# Shaping a nanobody against a Microcystis PIN domain protein

The target is a PIN domain-containing protein from Microcystis. Its site is mostly helical, with a hydrophobic patch bordered by polar residues.

Target sequence: MNREPIVIDTNVFISFALSSTTTPALAVEYAINNFIILQSPATIGELVTKLLLPKFERYITLEQRRQLLVRILEISLLIRPTDHTEICRDRDDNKFLNLATSGEARYLITGDNDLLILQRYGKTEIVTPREFLKIVRR

Starting nanobody: QVQLQESGGGLVQAGGSLRLSCAVSGIYFFFQPLYWYRQAPGKQRELVAIINMFGIADYADSAKGRFTISRDNTKNTVYLQMDNLKPEDTAVYYCNALKDGEEYWGQGTQVTVSS

The two are predicted to dock like this:
């Protein structure tokens, strides 16, 4: 029984870290349980950088954030993308498209309008956390 | 398959203490918030405590200051330490987890507090 690959935008992971009851958190939980979460060196770098920002200390300690990073990486499949797309104006967003294409992801979960406007990229459906949950809970 | 198994219940005199345990399998335990509920005879099941993946807890008013929820992510176990027990705490105590919008419950463990 093969779980399908999925890509999750960094900010959706951050939302999951901050609360377990929000729509982004529920989407991440579902993905953890039912999909193979993909990561690349570029997406890992961004997650480390953003999750360890000092502004989160008042909500979750540095050690808690490091524990979360380790656990996310333990369950993720590392992909080294070979595609280099320049479709999105924000170059930081292209890392998710490259990962999704290289890993043949079924979904890319994001709240970023620059990605969402594409709706689909190759075989990958680009969805909000809310849209993702509506699709998979059917 | 998600499985939850409570233990540690029993008979205790008022003012005493008990520690409940719940062993959990079939989920990625670290990422899951975990819950303790209780149900007294003739009453509806009520929330007692919640603990998130970081060990941050929240309590019902009836439990605040007397009960402590904790988790051990290496043993996939959640605990409820109950101190200064009162006859009103007599109930079946249940461990609960959510996975993909579905609730899973243990069989419950009886706590009886005599005056």
């Amino acid at each position: 029984m093969n779980r399908e690959p999925i890509v999750i935008d960094t900010n959706v992971f951050i939302s999951f870290a901050l609360s377990s009851t929000t729509t982004p958190a529920l989407a991440v939980e579902y993905a953890i349980n039912n999909f193979i979460i993909l990561q690349s060196p570029a997406t890992i770098g961004e997650l480390v950088t953003k999750l360890l920002l000092p502004k989160f200390e008042r909500y979750i300690t540095l050690e808690q954030r490091r524990q979360l990073l380790v656990r996310i990486l333990e369950i993720s499949l590392l992909i080294r993308p070979t595609d280099h797309t320049e479709i999105c104006r924000d170059r930081d967003d292209n890392k998710f498209l490259n990962l999704a294409t290289s890993g043949e992801a079924r979904y890319l979960i994001t709240g970023d309008n620059d990605l969402l406007i594409l709706q689909r990229y190759g075989k990958t459906e680009i969805v909000t956390p809310r849209e993702f949950l509506k699709i998979v809970r059917r | 398959q998600v499985q939850l198994q409570e233990s540690g219940g029993g008979l205790v005199q008022a003012g005493g203490s008990l520690r409940l345990s719940c062993a959990v399998s079939g989920i990625y335990f670290f990422f899951q918030p975990l819950y303790w509920y209780r149900q007294a005879p003739g009453k509806q099941r009520e929330l007692v405590a919640i603990i998130n993946m970081f060990g941050i807890a929240d309590y019902a008013d009836s439990a605040k200051g007397r009960f402590t929820i904790s988790r051990d992510n290496t043993k996939n176990t959640v605990y409820l330490q109950m101190d200064n027990l009162k006859p009103e705490d007599t109930a079946v105590y249940y461990c609960n987890a959510l996975k993909d919008g579905e609730e899973y419950w243990g069989q419950g463990t009886q706590v009886t507090v005599s005056s």

All structures and binding outcomes here are computed predictions, not assay results. Numbering is sequential along each chain, with no antibody scheme. Each round makes swaps in the parent, the best nanobody so far, and residues are the nanobody's unless marked as the target's.

## Round 1

Problem: How would p.Leu98Lys in CDR3 change the interaction?

Solution: It is predicted to strengthen it, and is kept. Both side chains only graze target Glu29. Pro33 newly meets target Ser20, so the benefit may be indirect.

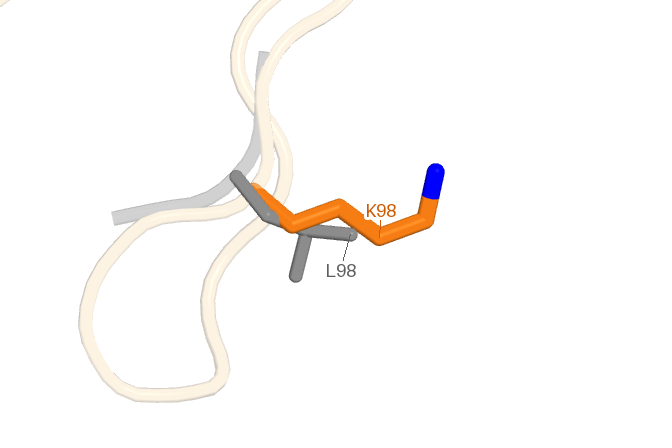
The p.Leu98Lys swap, old side chain gray and new orange, with no target residue (blue in other close-ups) near enough to draw. In every panel, a dashed line is a polar contact in that particular model; only those that persist from model to model count as bonds in the text.

## Round 2

Problem: Would dropping p.Phe31Tyr in CDR1 mean missing a better binder?

Solution: No, predicted binding declines sharply. Phe31 nestles among target Phe16, Ile32, Leu68, Arg71, Ile72 and Ile75, whereas the variant cannot be placed reliably. This largely nonpolar pocket probably disfavors a buried hydroxyl.

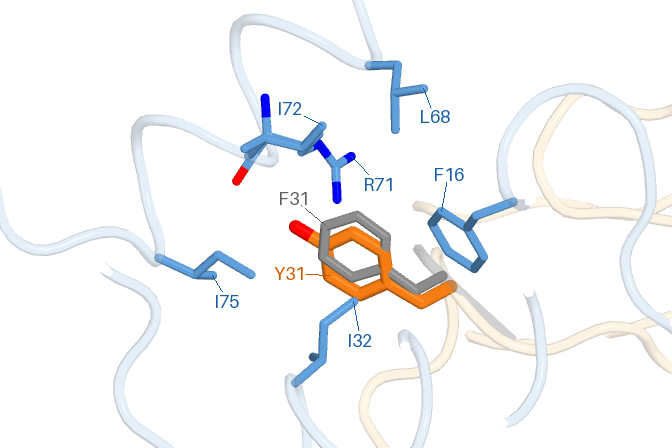
p.Phe31Tyr with target Phe16, Ile32, Leu68 and Ile72.

## Round 3

Problem: With p.Tyr28Trp in CDR1, does the nanobody hold on as well as before?

Solution: No, its modelled hold is far weaker, with no dependable pose. Tyr28 lies against target Ile32 and Ile75, where the larger indole may not fit.

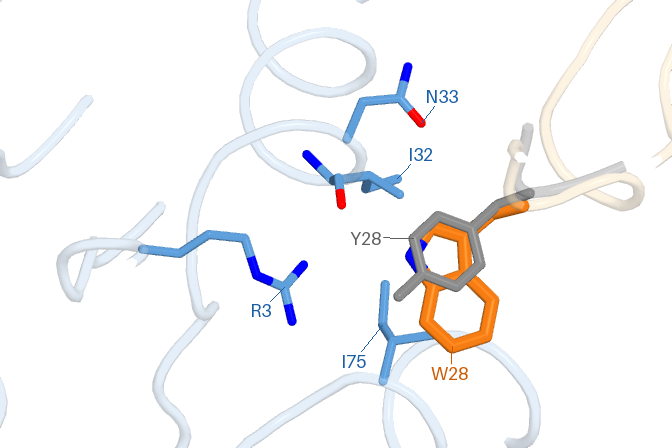
p.Tyr28Trp with target Ile32 and Ile75.

## Round 4

Problem: Does p.Phe54Lys in CDR2 outperform the parent?

Solution: No, it is predicted to underperform badly. Phe54 rests on target Ala17, Ile60, Gln64 and Leu68, but the variant's placement is uncertain. A flexible, charged chain probably covers this patch poorly.

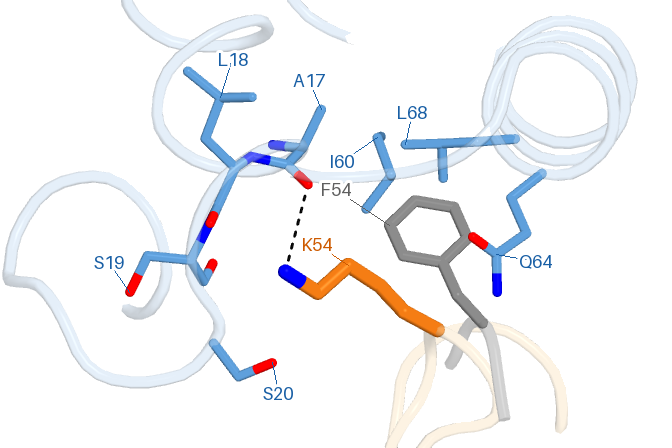
p.Phe54Lys with target Ala17, Ile60, Gln64 and Leu68.

## Round 5

Problem: Does p.Lys99His in CDR3 weaken or strengthen binding?

Solution: It greatly weakens predicted binding, leaving no convincing complex. Lys99 leans only on target Asn33, which hardly explains so large a loss.

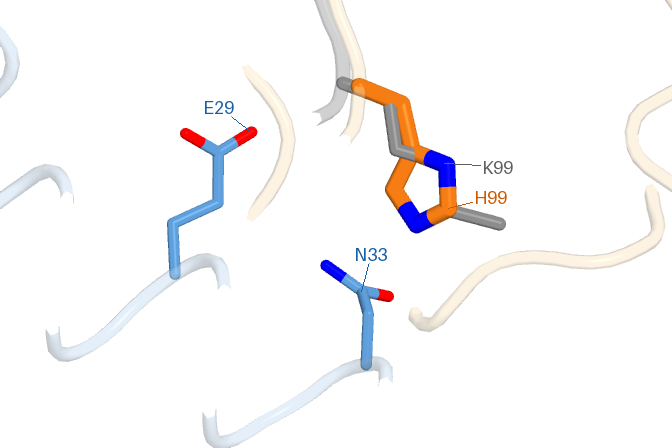
p.Lys99His with target Glu29 and Asn33.

## Round 6

Problem: How does p.Met53Arg in CDR2 fare against the parent?

Solution: It fares better in prediction and becomes the parent. Methionine touches target Phe16 and Leu68; arginine leaves the leucine but adds a hydrogen bond to the phenylalanine's backbone. That bond seemingly outweighs losing Pro33's contact with target Ser20 and Phe54's backbone bond to target Gln64.

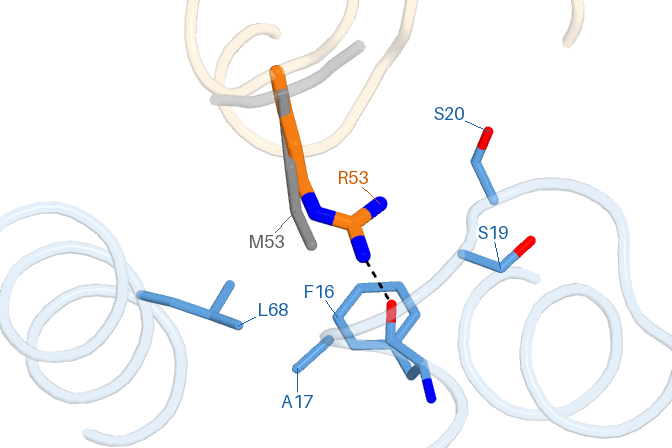
p.Met53Arg with target Phe16 and Leu68.

## Round 7

Problem: How would p.Arg53Val change the interaction?

Solution: It is expected to weaken it severely, and no reliable pose emerges. Short and nonpolar, valine cannot supply arginine's hydrogen bond to the backbone of target Phe16.

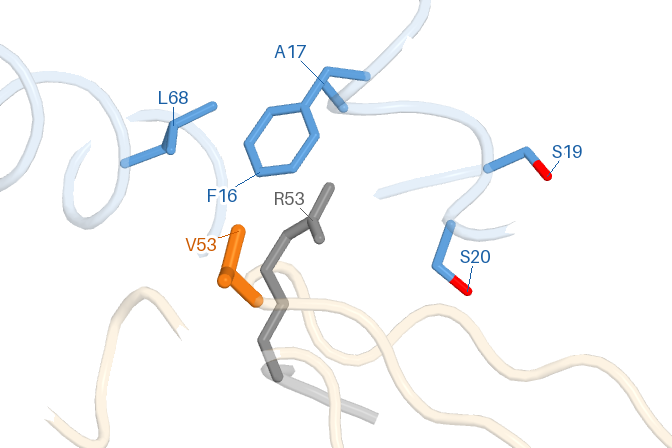
p.Arg53Val with target Phe16, Ser19 and Ser20.

## Round 8

Problem: Would discarding p.Phe54His mean missing a better binder?

Solution: Yes, it is predicted to bind better and is kept. Histidine preserves the ring's packing against target Ile60, Gln64 and Leu68, and its polar ring adds a hydrogen bond to the backbone of target Ala17. Its own backbone bond to target Gln64 returns, Pro33 regains target Ser20, and Arg53 bonds to the backbone of target Ser19.

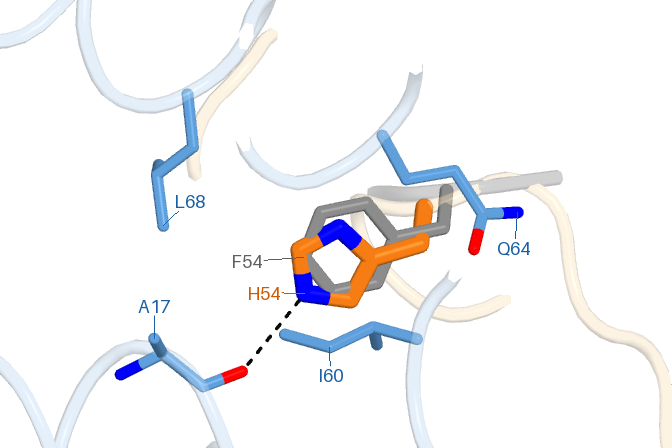
p.Phe54His with target Ala17, Ile60, Gln64 and Leu68.

## Round 9

Problem: With p.Asp100Met in CDR3, does the nanobody still hold on as well?

Solution: No, its computed hold is much poorer and its position unresolved. Asp100 sits against target Tyr30 and hydrogen-bonds to target Asn33 and Asn34, amides that methionine probably cannot satisfy.

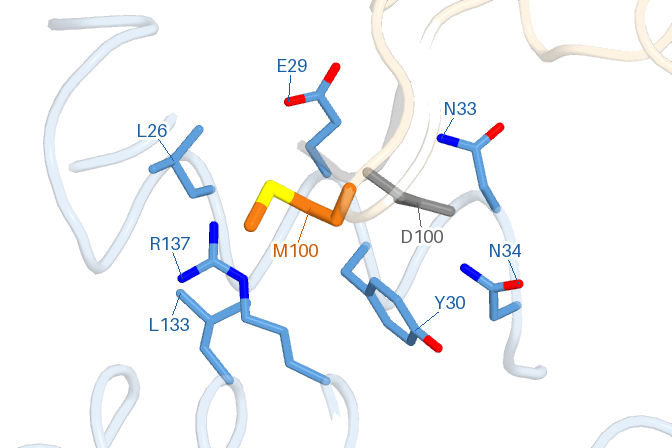
p.Asp100Met with target Tyr30, Asn33 and Asn34.

## Round 10

Problem: Is it fair to say p.Tyr28Asn + p.Ile56Asn outperforms the parent?

Solution: Yes, in prediction, and both swaps carry forward. Position 28 keeps target Ile32 but releases target Ile75. In CDR2, Ile56 merely brushes target Tyr59 and Gln64, whereas Asn56 hydrogen-bonds to the latter. That bond plausibly helps, though neither swap is tested alone.

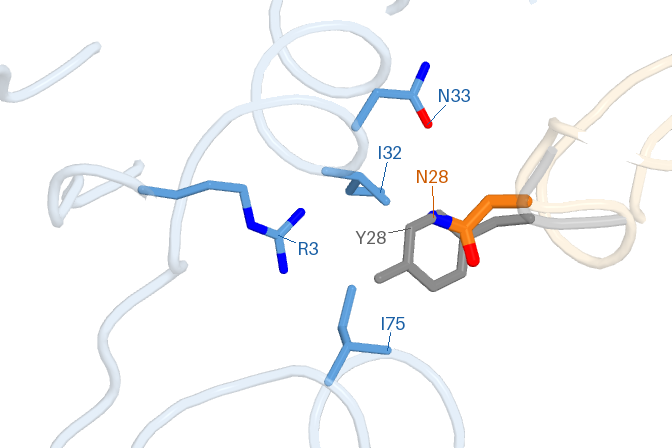
p.Tyr28Asn with target Ile32 and Ile75.

## Round 11

Problem: Does p.Glu103Asn in CDR3 weaken or strengthen binding?

Solution: Neither; predicted binding is about level, and the parent stays. Neither side chain makes lasting contact with the target.

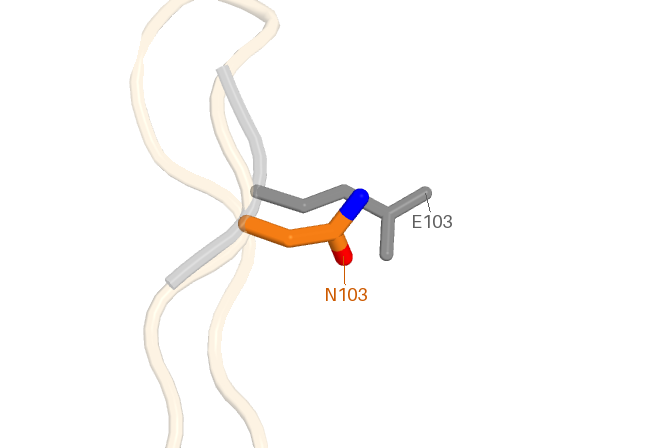
p.Glu103Asn, with no target residue near enough to draw.

## Round 12

Problem: How does p.His54Phe + p.Asn56Ile fare against the parent?

Solution: It is predicted to fare far worse. Position 54 keeps its packing, but the pair's hydrogen bonds to target Ala17 and Gln64 vanish. So do Arg53's bond to target Ser19 and Pro33's contact with target Ser20. Packing alone seems a poor substitute here.

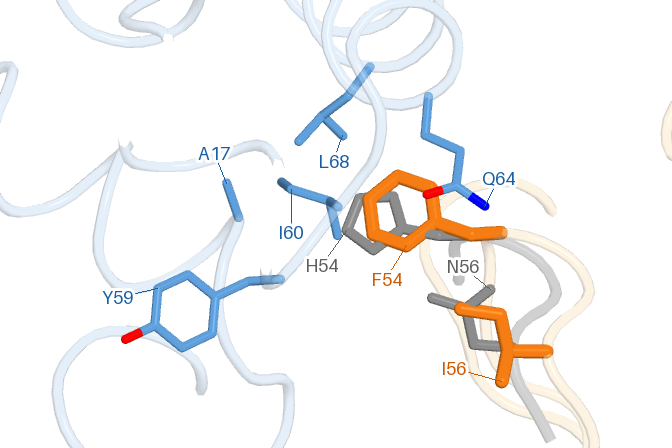
p.His54Phe + p.Asn56Ile with target Ala17, Tyr59 and Gln64.

## Round 13

Problem: How would p.Gln32Ser + p.Ala57Pro + p.Asp58Glu change the interaction?

Solution: It is predicted to strengthen it, and all three are kept. CDR1 position 32 gives up its hydrogen bond to target Glu29, while positions 57 and 58 still lack steady contacts. However, Arg53 gains a bond to target Ser20, and Asn56 to the backbone of target Tyr59. CDR2 may settle differently, but no single swap can be credited.

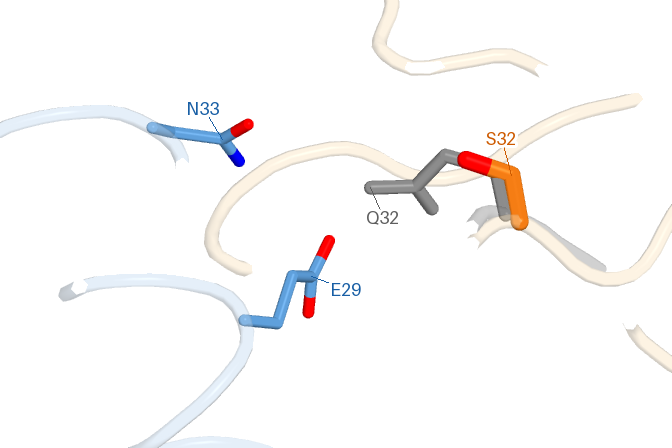
p.Gln32Ser with target Glu29 and Asn33.

## Round 14

Problem: Would dropping p.Arg53Met + p.His54Phe + p.Asn56Gly mean missing a better binder?

Solution: No, predicted binding falls steeply. Met53 and Phe54 still cover hydrophobic target residues, but all three positions lose their side-chain hydrogen bonds. Added contacts from Asn28 to target Ile32 and Lys99 to target Asn33 apparently cannot compensate.

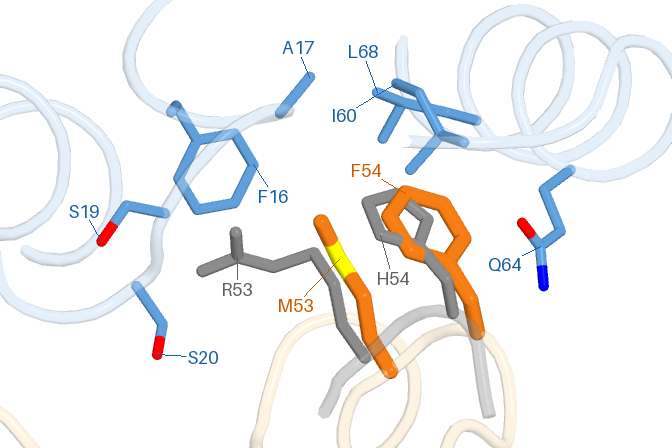
p.Arg53Met + p.His54Phe with target Phe16, Ala17, Ser19 and Ser20.

## Round 15

Problem: Does the p.Lys99Phe variant hold on as well as before?

Solution: No, its modelled hold is much weaker. Lysine now only skims target Glu29 and Asn33, and phenylalanine presses on the latter. Yet Phe30 loses target Gln67, Arg53 its side-chain bond to target Ser20, and Asp100 its backbone bond to target Glu29. As with histidine, a ring here may unsettle the wider interface.

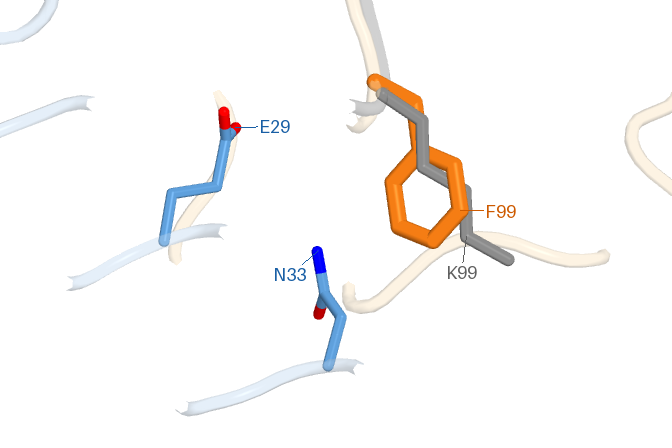
p.Lys99Phe with target Glu29 and Asn33.

## Round 16

Problem: Does p.Asp100Asn outperform the parent?

Solution: No, it is predicted to underperform. Asparagine removes a like charge near target Glu29 and still bonds to target Asn33, but loses its packing there and the bond to target Asn34. The carboxylate's ability to accept bonds from both amides seems worth the repulsion.

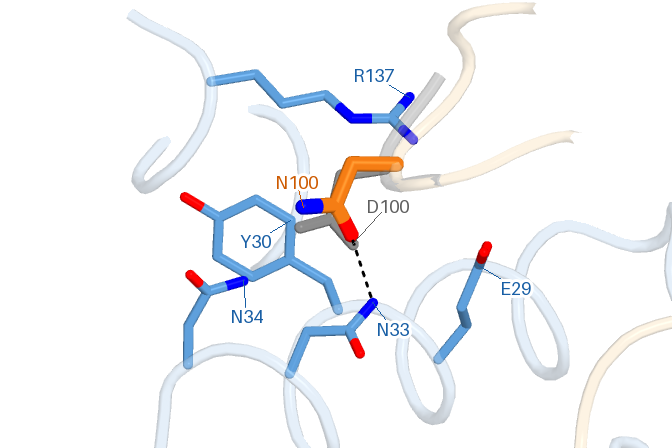
p.Asp100Asn with target Glu29, Asn33 and Asn34.

## Round 17

Problem: Does p.Phe31Trp + p.Arg53Ala + p.Asp100Val weaken or strengthen binding?

Solution: It weakens predicted binding drastically, with no trustworthy pose. Tryptophan may crowd Phe31's pocket, while alanine and valine lack the hydrogen-bonding groups of Arg53 and Asp100. Their effects cannot be separated.

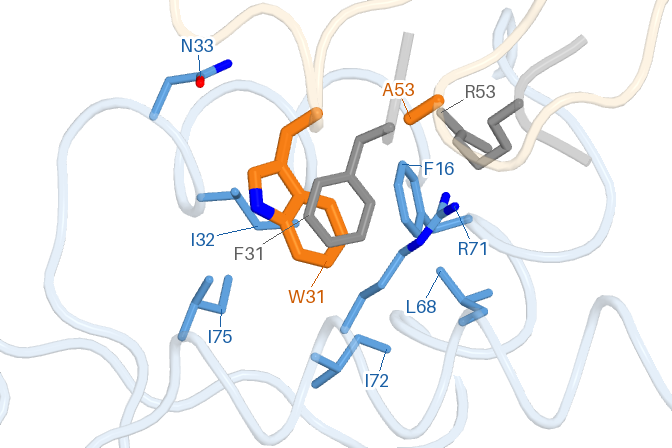
p.Phe31Trp + p.Arg53Ala with target Phe16, Ile32 and Leu68.

## What the target wants

The best design comes from round 13 and is predicted to bind far better than the start, with a confidently modelled interface. It carries p.Tyr28Asn + p.Gln32Ser + p.Met53Arg + p.Phe54His + p.Ile56Asn + p.Ala57Pro + p.Asp58Glu + p.Leu98Lys.

Final nanobody: QVQLQESGGGLVQAGGSLRLSCAVSGINFFFSPLYWYRQAPGKQRELVAIINRHGNPEYADSAKGRFTISRDNTKNTVYLQMDNLKPEDTAVYYCNAKKDGEEYWGQGTQVTVSS

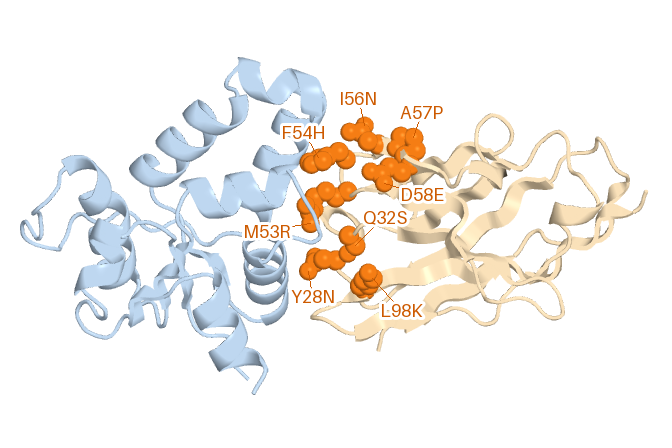
The final complex, target pale blue and nanobody pale orange, with side chains changed from the start as orange spheres.

The predictions favor a hydrophobic anchor flanked by hydrogen bonds. Phe31 fills the nonpolar pocket, with Phe30 alongside on target Gln67, Leu68 and Arg71. In CDR2, they favor a long donor (Arg53), a polar ring (His54) and a small amide (Asn56), all reaching the target's backbone. In CDR3, they favor Asp100's carboxylate facing target Asn33 and Asn34.

They disfavor tyrosine at 31, tryptophan at 28, a short nonpolar residue at 53, lysine at 54, rings at 99 and uncharged replacements at 100.